# A helical minibinder against a DUF4166 domain

The starting design is a 63-residue minibinder that lays two of its three helices across the strands of its target, a DUF4166 domain-containing protein from Alphaproteobacteria. All structures and binding effects described here are computed, not measured.

Target sequence: MRGVAKRVADTEGIPAHESDDATTDDRFRRLVARAAWDALPEDVRRRFAKPLSGTAVATYRGEIVWTRLSRAGWLLAQLCRLFGAPLPTSESGPAPAAVAVSADRKSGGQCWTRLYGRVRGHPQVIHSVKSFAGPSGLEEHIGAGFGMALTVTAEADALIFTSDHYFWQAAAVRLRIPRWLSPGTTVVTHQHLGSGRFAFDLKVTHPLLGELLNQHGLFRDA

Starting design: MLEKFREQLIEAIEKEGGYTPTNVKVAFKLVDIFYDLYPDISEEDMKHVKDELLDKFKKSNKQ

Predicted complex (target, then binder):
Amino acid sequence: MRGVAKRVADTEGIPAHESDDATTDDRFRRLVARAAWDALPEDVRRRFAKPLSGTAVATYRGEIVWTRLSRAGWLLAQLCRLFGAPLPTSESGPAPAAVAVSADRKSGGQCWTRLYGRVRGHPQVIHSVKSFAGPSGLEEHIGAGFGMALTVTAEADALIFTSDHYFWQAAAVRLRIPRWLSPGTTVVTHQHLGSGRFAFDLKVTHPLLGELLNQHGLFRDA
Amino acid sequence: MLEKFREQLIEAIEKEGGYTPTNVKVAFKLVDIFYDLYPDISEEDMKHVKDELLDKFKKSNKQ
Repeated sequence: MRGVAKRVADTEGIPAHESDDATTDDRFRRLVARAAWDALPEDVRRRFAKPLSGTAVATYRGEIVWTRLSRAGWLLAQLCRLFGAPLPTSESGPAPAAVAVSADRKSGGQCWTRLYGRVRGHPQVIHSVKSFAGPSGLEEHIGAGFGMALTVTAEADALIFTSDHYFWQAAAVRLRIPRWLSPGTTVVTHQHLGSGRFAFDLKVTHPLLGELLNQHGLFRDA
Repeated sequence: MLEKFREQLIEAIEKEGGYTPTNVKVAFKLVDIFYDLYPDISEEDMKHVKDELLDKFKKSNKQ
């Protein structure tokens, strides 16, 4: 029973994803103005429209060029570890890194697993889930019930994910973290570099304490 | 270093809903990448990590 037979049968119901969504996943595109999305480089659109049906896994390899925490950022990172939502640790020079993206069956979204290597010391594995839900249409769940609502914009050659607010969620309870208790604004940028390469930028900036975290990575399609 | 990687990988799997086929596939891909990144680690040690993951997967799917 191949894709042709499934299309004929689709008049009554939806079988497995392979027939209808095998080539694209529109959930990121729907969050971005159509003109801005269409102006993105094809490689960026492809990465964020790739269907992850079944057990499909997308991998990216590269290096983290730096991870910088301010003193206030370091204190935030210690608190985050205490509550089970670890932030990347400081890194003085380039270290190898990898990302794996897979489907998250619980939320219907995506699981993002990041491996940060170390030349010396301990490697770090950071796990988060992108859920296409909530008031902004996209949420990042970072552990221990903590998460952030994200807005997505496309500007020039980049997709940009910006925190709208942070929350804590358990079971049926969702609590919005007050602005004065938040770490400030998180901005993640997926910057096109051409030839199958992209930059990953993560910045957390507090309105009073300044930049708390700045991570820059260079990756390529695996 | 390998022991810490193994611990964090197992923790990530358990947080993401346990030893599903997808989670084990992700783990294996990350183990292969880790081995490529750290060639000083023996193939036998990486095999032990993979064997442990397979054992946990089989145990979880016994039900």

On the binder's first helix, Phe5 rests against target Leu115 and Val125, Gln8 hydrogen-bonds to the backbone of target Val125, and Glu16 meets target Cys111 and His127, near the like charge of target Asp104. On the second, Val26, Leu30, Ile33, Phe34 and Leu37 form a nonpolar face, while Asp36 makes a salt bridge with target Arg61.

Each mutant is built on and compared with the parent, the best design so far. Residues belong to the binder unless assigned to the target.

## 1. Positions 12, 30 and 37

Judged against the parent, valine in place of both Ala12 and Leu30, with glutamine in place of Leu37, confers diminished predicted binding. Val12 gains contact with target His127, Val30 trades target Thr113 for Leu115, and Gln37 stays on target Pro96. A smaller, more polar face on the second helix may outweigh the added contact.

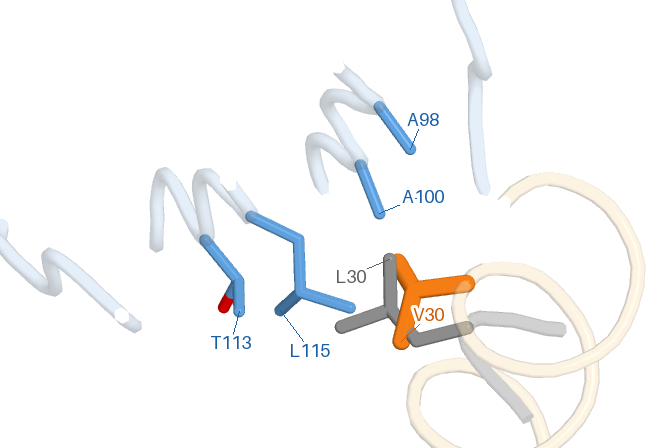
Valine (orange) in place of Leu30 (gray), with target Ala98, Ala100, Thr113 and Leu115 in blue. In every panel, a dashed line is a polar contact in that particular model; some don't hold up in repeat predictions, and the text doesn't count them.

## 2. Positions 8, 22 and 38

With lysine in place of Gln8, isoleucine in place of Thr22 and phenylalanine in place of Tyr38, modelled engagement of the target wanes. The old residues hydrogen-bond to the target backbone at Val125, Gly54 and Arg118, respectively. Their replacements offer only packing, which apparently fails to compensate, and Phe5 also loses target Val125.

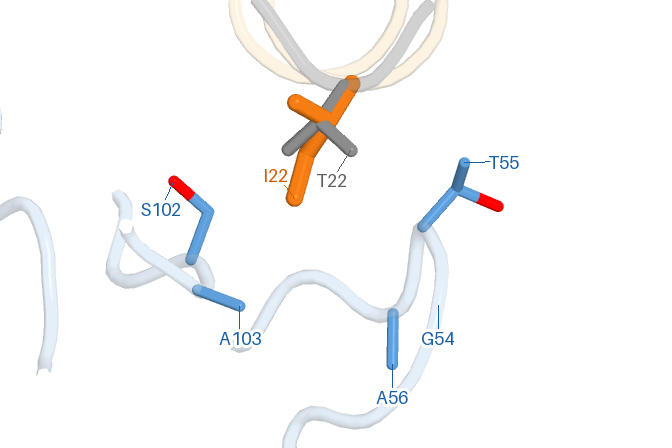
Isoleucine in place of Thr22, with target Gly54, Thr55, Ser102 and Ala103.

## 3. Positions 4, 33 and 37

The mutant with glutamate in place of Lys4, methionine in place of Ile33 and asparagine in place of Leu37 is expected to bind less avidly than the parent. Glu4 adds a hydrogen bond to target His122, and Met33 extends to target Thr59, so the contacts show no obvious loss. Polar asparagine may simply suit the ring of target Pro96 less well than leucine does.

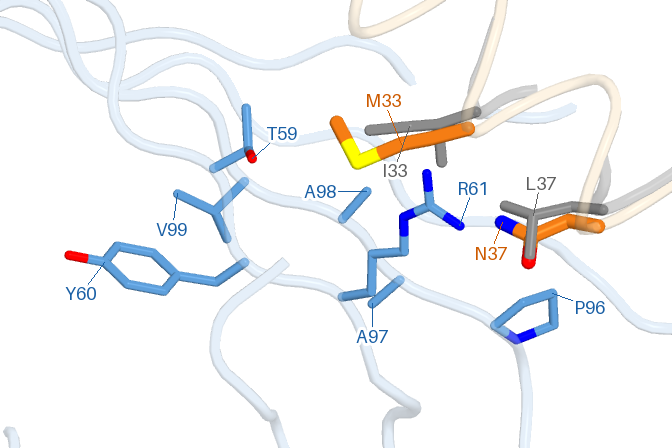
Methionine in place of Ile33 and asparagine in place of Leu37, with target Thr59, Arg61, Pro96 and Ala98.

## 4. Positions 19, 38 and 49

Relative to the parent, phenylalanine in place of Tyr19, aspartate in place of Tyr38 and isoleucine in place of Val49 confer greatly improved predicted binding. Position 38 gives up its packing on target Gly117 and its bond to the backbone of target Arg118, and now only grazes target Pro96. Positions 19 and 49 make no lasting contact before or after.

Elsewhere, Met1, Glu16 and Leu30 gain contacts with target Gly121, Asp104 and Ala98, respectively. The binder may therefore seat better as a whole, although no single swap can be credited. This mutant becomes the parent.

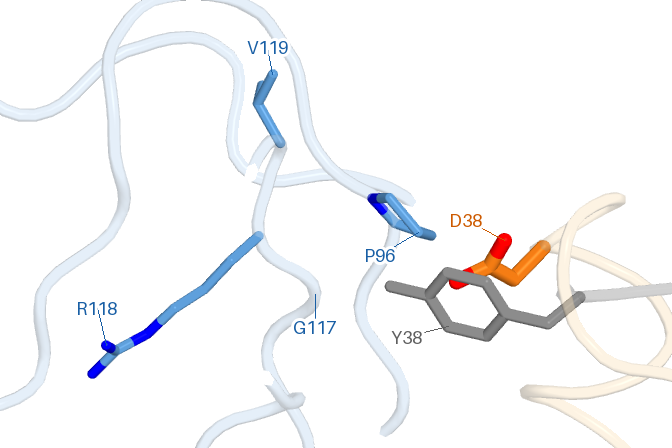
Aspartate in place of Tyr38, with target Pro96, Gly117 and Arg118.

## 5. Positions 1, 8 and 29

With histidine in place of Met1 and leucine in place of both Gln8 and Lys29, predicted engagement falls sharply. His1 loses methionine's contacts with target Gly121 and His122, while Leu29 keeps target Val57 and Thr59. Leu8 still touches target Val125 but has no amide to bond with its backbone, a plausible part of the cost.

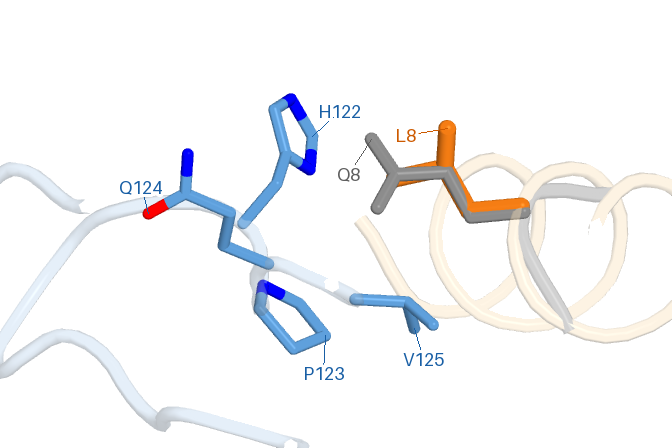
Leucine in place of Gln8, with target His122, Pro123, Gln124 and Val125.

## 6. Positions 9, 16 and 36

The mutant with tyrosine in place of both Leu9 and Glu16, and glutamine in place of Asp36, is predicted to bind far less avidly. Tyr9 packs more fully against target Val125, but Tyr16 loses target Asp104 and Cys111 and no longer hydrogen-bonds to target His127. The salt bridge to target Arg61 becomes a hydrogen bond. Aromatic bulk seems a poor exchange for these interactions.

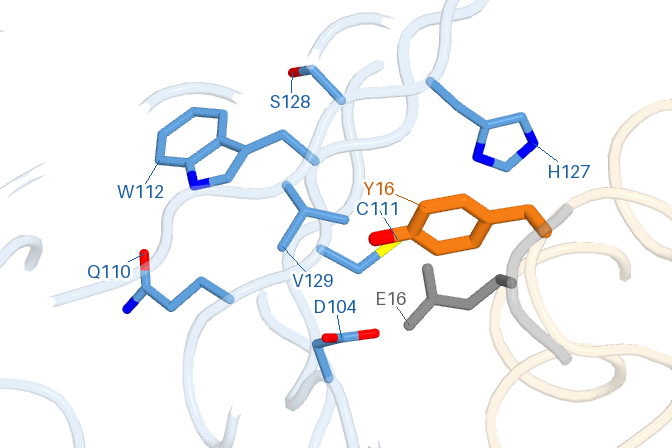
Tyrosine in place of Glu16, with target Asp104, Cys111 and His127.

## 7. Positions 8, 12 and 30

Against the parent, glutamate in place of Gln8, methionine in place of Ala12 and isoleucine in place of Leu30 confer much weaker computed binding. Glu8 keeps the backbone bond, and Met12 reaches target Thr113, Val125 and His127. Ile30, however, loses target Ala98, Val99 and Ala100, suggesting that a side chain branched nearer the backbone fits this patch poorly.

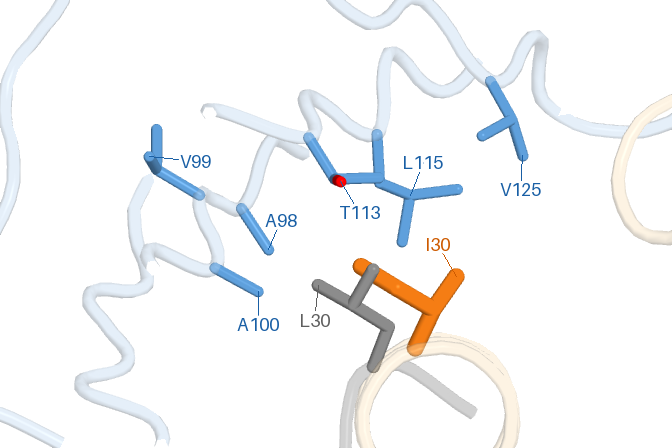
Isoleucine in place of Leu30, with target Ala98, Val99, Ala100, Thr113 and Leu115.

## 8. Positions 16, 36 and 37

With lysine in place of Glu16, glutamate in place of Asp36 and valine in place of Leu37, modelled engagement drops steeply. Lys16 removes the like-charge pairing with target Asp104, but hydrogen-bonds to target Thr113 instead of His127. Glu36 retains the salt bridge, and Val37 still meets target Pro96. Any electrostatic relief appears too small to offset the altered fit.

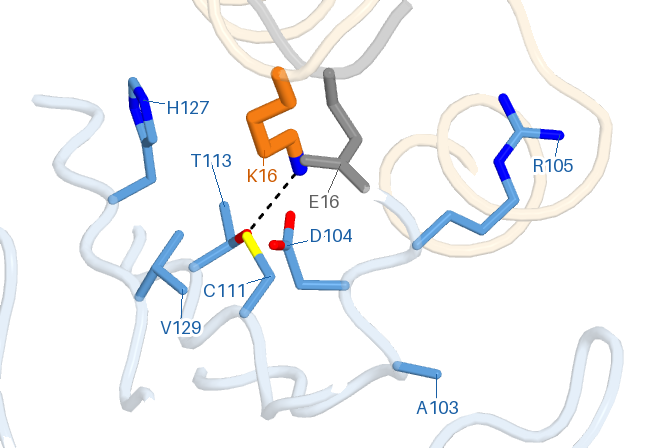
Lysine in place of Glu16, with target Asp104, Cys111, Thr113 and His127.

## 9. Positions 30, 33 and 34

The mutant with phenylalanine in place of Leu30, leucine in place of Ile33 and methionine in place of Phe34 is expected to bind far less avidly. In the parent, these residues cover the middle of the site, with Phe34 spanning target Pro96, Leu115, Tyr116, Gly117 and Pro123. The mutant cannot be placed reliably, so its contacts are unknown. Since every replacement is nonpolar, shape probably matters as well as hydrophobicity.

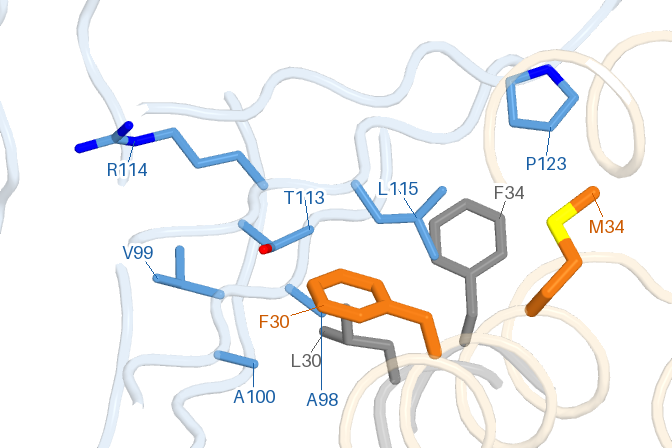
Phenylalanine in place of Leu30 and methionine in place of Phe34, with target Ala98, Thr113, Leu115 and Pro123.

## 10. Positions 8, 16 and 37

Compared with the parent, leucine in place of both Gln8 and Glu16, with phenylalanine in place of Leu37, confers diminished predicted binding. Phe37 adds contacts with target Ala97, Leu115 and Gly117, but the leucines forfeit the hydrogen bonds to target Val125 and His127. The binder also shifts, with Phe5 leaving target Val125 and Leu30 leaving target Ala98, so the new packing may come at the expense of the old.

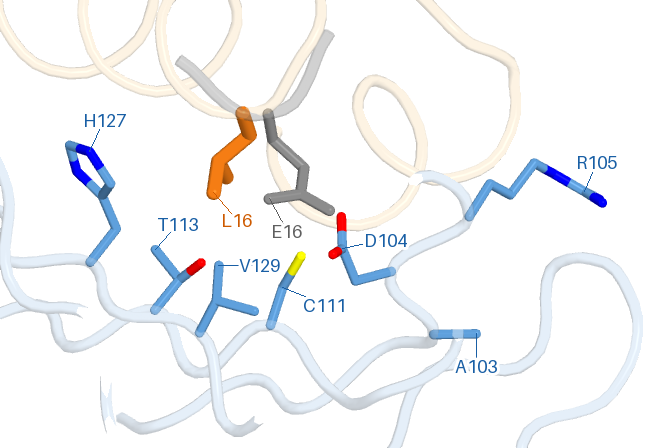
Leucine in place of Glu16, with target Asp104, Cys111 and His127.

## 11. Positions 6, 48 and 62

With lysine in place of Arg6, tyrosine in place of His48 and glutamate in place of Lys62, predicted engagement intensifies. These positions lie in the first helix, third helix and terminal loop, and none holds a contact with the target in either form. Lys15 takes over packing against target His127 from Glu16, which keeps its hydrogen bond, and Leu37 gains target Arg61. The benefit is presumably indirect, and all three swaps pass into the new parent.

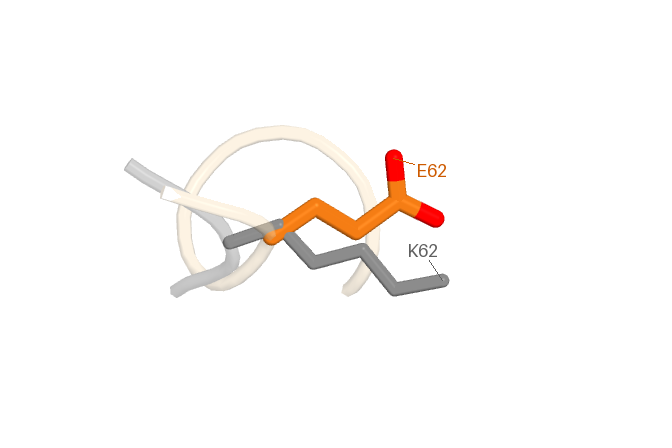
Glutamate in place of Lys62, with no target residue near enough to draw.

## 12. Positions 23, 28 and 60

The mutant with glutamine in place of Asn23, leucine in place of Phe28 and histidine in place of Ser60 is predicted to bind far less avidly. None of the old residues steadily touches the target, and of the new ones only Gln23 brushes it, at target Ser102, Cys111 and His127. Glu16 replaces Lys15 against target His127 and loses target Asp104, but such modest rearrangements hardly explain so large a decline.

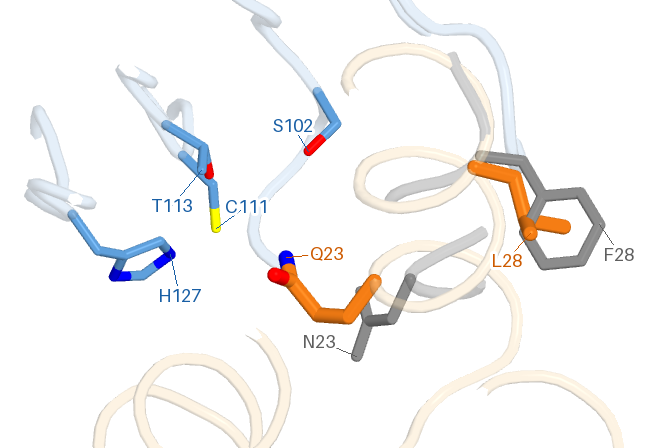
Glutamine in place of Asn23 and leucine in place of Phe28, with target Ser102, Cys111 and His127.

## 13. Positions 7, 13 and 60

Judged against the parent, lysine in place of Glu7, valine in place of Ile13 and histidine in place of Ser60 confer greatly diminished modelled binding. All three lie outside the interface, yet Gln8 loses a hydrogen bond to target His122, Leu9 leaves target Val125, and Lys15 leaves target His127. The swaps may disturb how the first helix is presented.

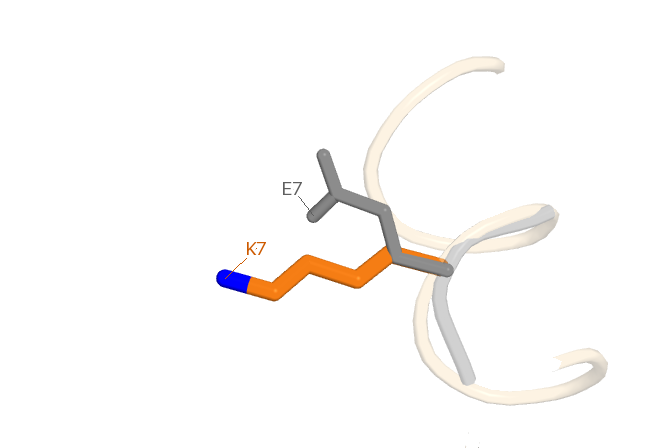
Lysine in place of Glu7, with the parent overlaid on the new pose and no target residue in range.

## 14. Positions 13, 28 and 60

With valine in place of Ile13, leucine in place of Phe28 and histidine in place of Ser60, computed engagement wanes. None of these positions contacts the target steadily, and Glu16 again replaces Lys15 against target His127. His60 is common to this mutant and the previous two, but it never appears alone, so its role is unresolved.

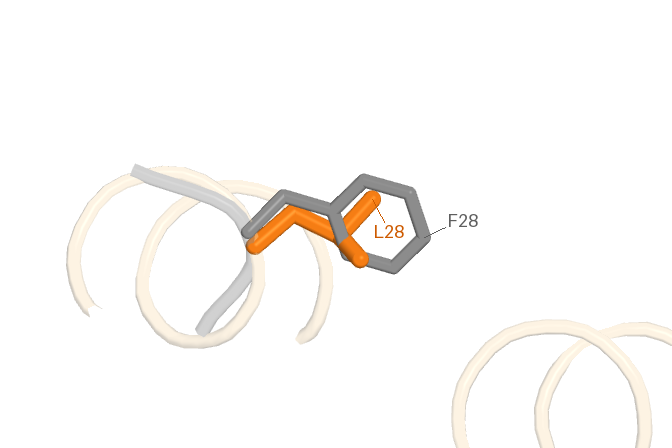
Leucine in place of Phe28, with no target residue close enough to show.

## 15. Positions 9, 16 and 26

The mutant with tyrosine in place of Leu9, aspartate in place of Glu16 and isoleucine in place of Val26 is expected to bind far less avidly. Position 9 moves from target Val125 to Leu115. The shorter Asp16 still bonds to target His127 but leaves target Asp104, and Ile26 loses target Thr113. Neighbouring Lys25 also releases target Thr55 and Val57, suggesting that the start of the second helix is unseated.

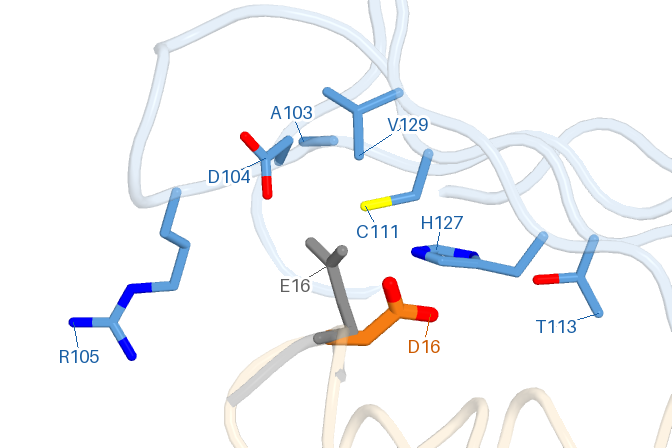
Aspartate in place of Glu16, with target Asp104, Cys111 and His127.

## 16. Positions 1, 30 and 34

Relative to the parent, glycine in place of Met1, alanine in place of Leu30 and tyrosine in place of Phe34 confer much weaker predicted binding. Met1 only skims the target in the parent, whereas Leu30 and Phe34 pack broadly around target Leu115. No dependable arrangement emerges for the mutant, so a cavity at position 30 and a poorly accommodated hydroxyl at position 34 remain conjectures.

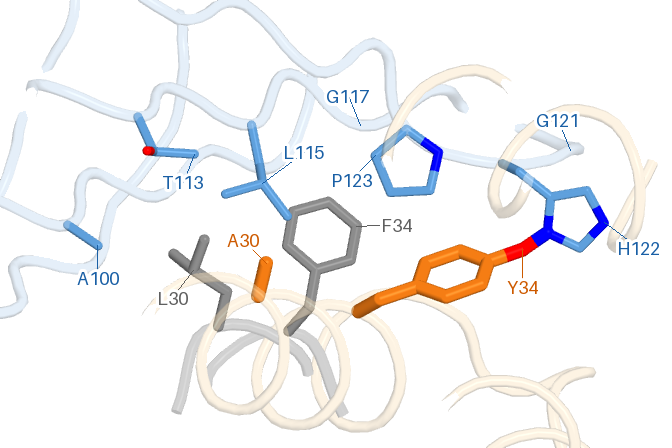
Tyrosine in place of Phe34 and alanine in place of Leu30, with target Ala100, Thr113, Leu115 and Pro123.

## The resulting design and the target's preferences

The best design overall is mutant 11, which is predicted to bind far better than the start. It combines Phe19, Asp38 and Ile49 with Lys6, Tyr48 and Glu62.

Final design: MLEKFKEQLIEAIEKEGGFTPTNVKVAFKLVDIFYDLDPDISEEDMKYIKDELLDKFKKSNEQ

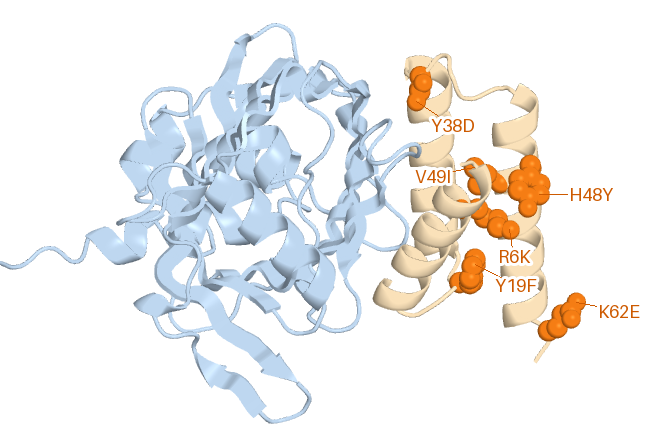
The final complex, with the target pale blue, the binder pale orange and side chains that differ from the start as orange spheres.

The predictions favor a closely fitted nonpolar centre on the second helix: leucine at 30 over target Ala98 to Ala100, isoleucine at 33 beside target Thr59 and Arg61, and phenylalanine at 34 against target Leu115 and Pro123. Val26 and Leu37 flank it, while Phe5 and Leu9 cover target Val125. Around this centre they favor polar partners: Gln8 and Lys25 for the target backbone, Glu16 for target His127 despite the nearby negative charge, and Asp36 for target Arg61.

Because the swaps come in groups, each individual preference is an inference. Taken together, the predictions argue against reshaping positions 30 and 34, or trading the hydrogen bonds at 8 and 16 for nonpolar bulk. The gains come from swaps at the rim or away from the interface that leave these anchors intact, although distant swaps can also be costly, as in the combinations that alter Ile13, Phe28 and Ser60.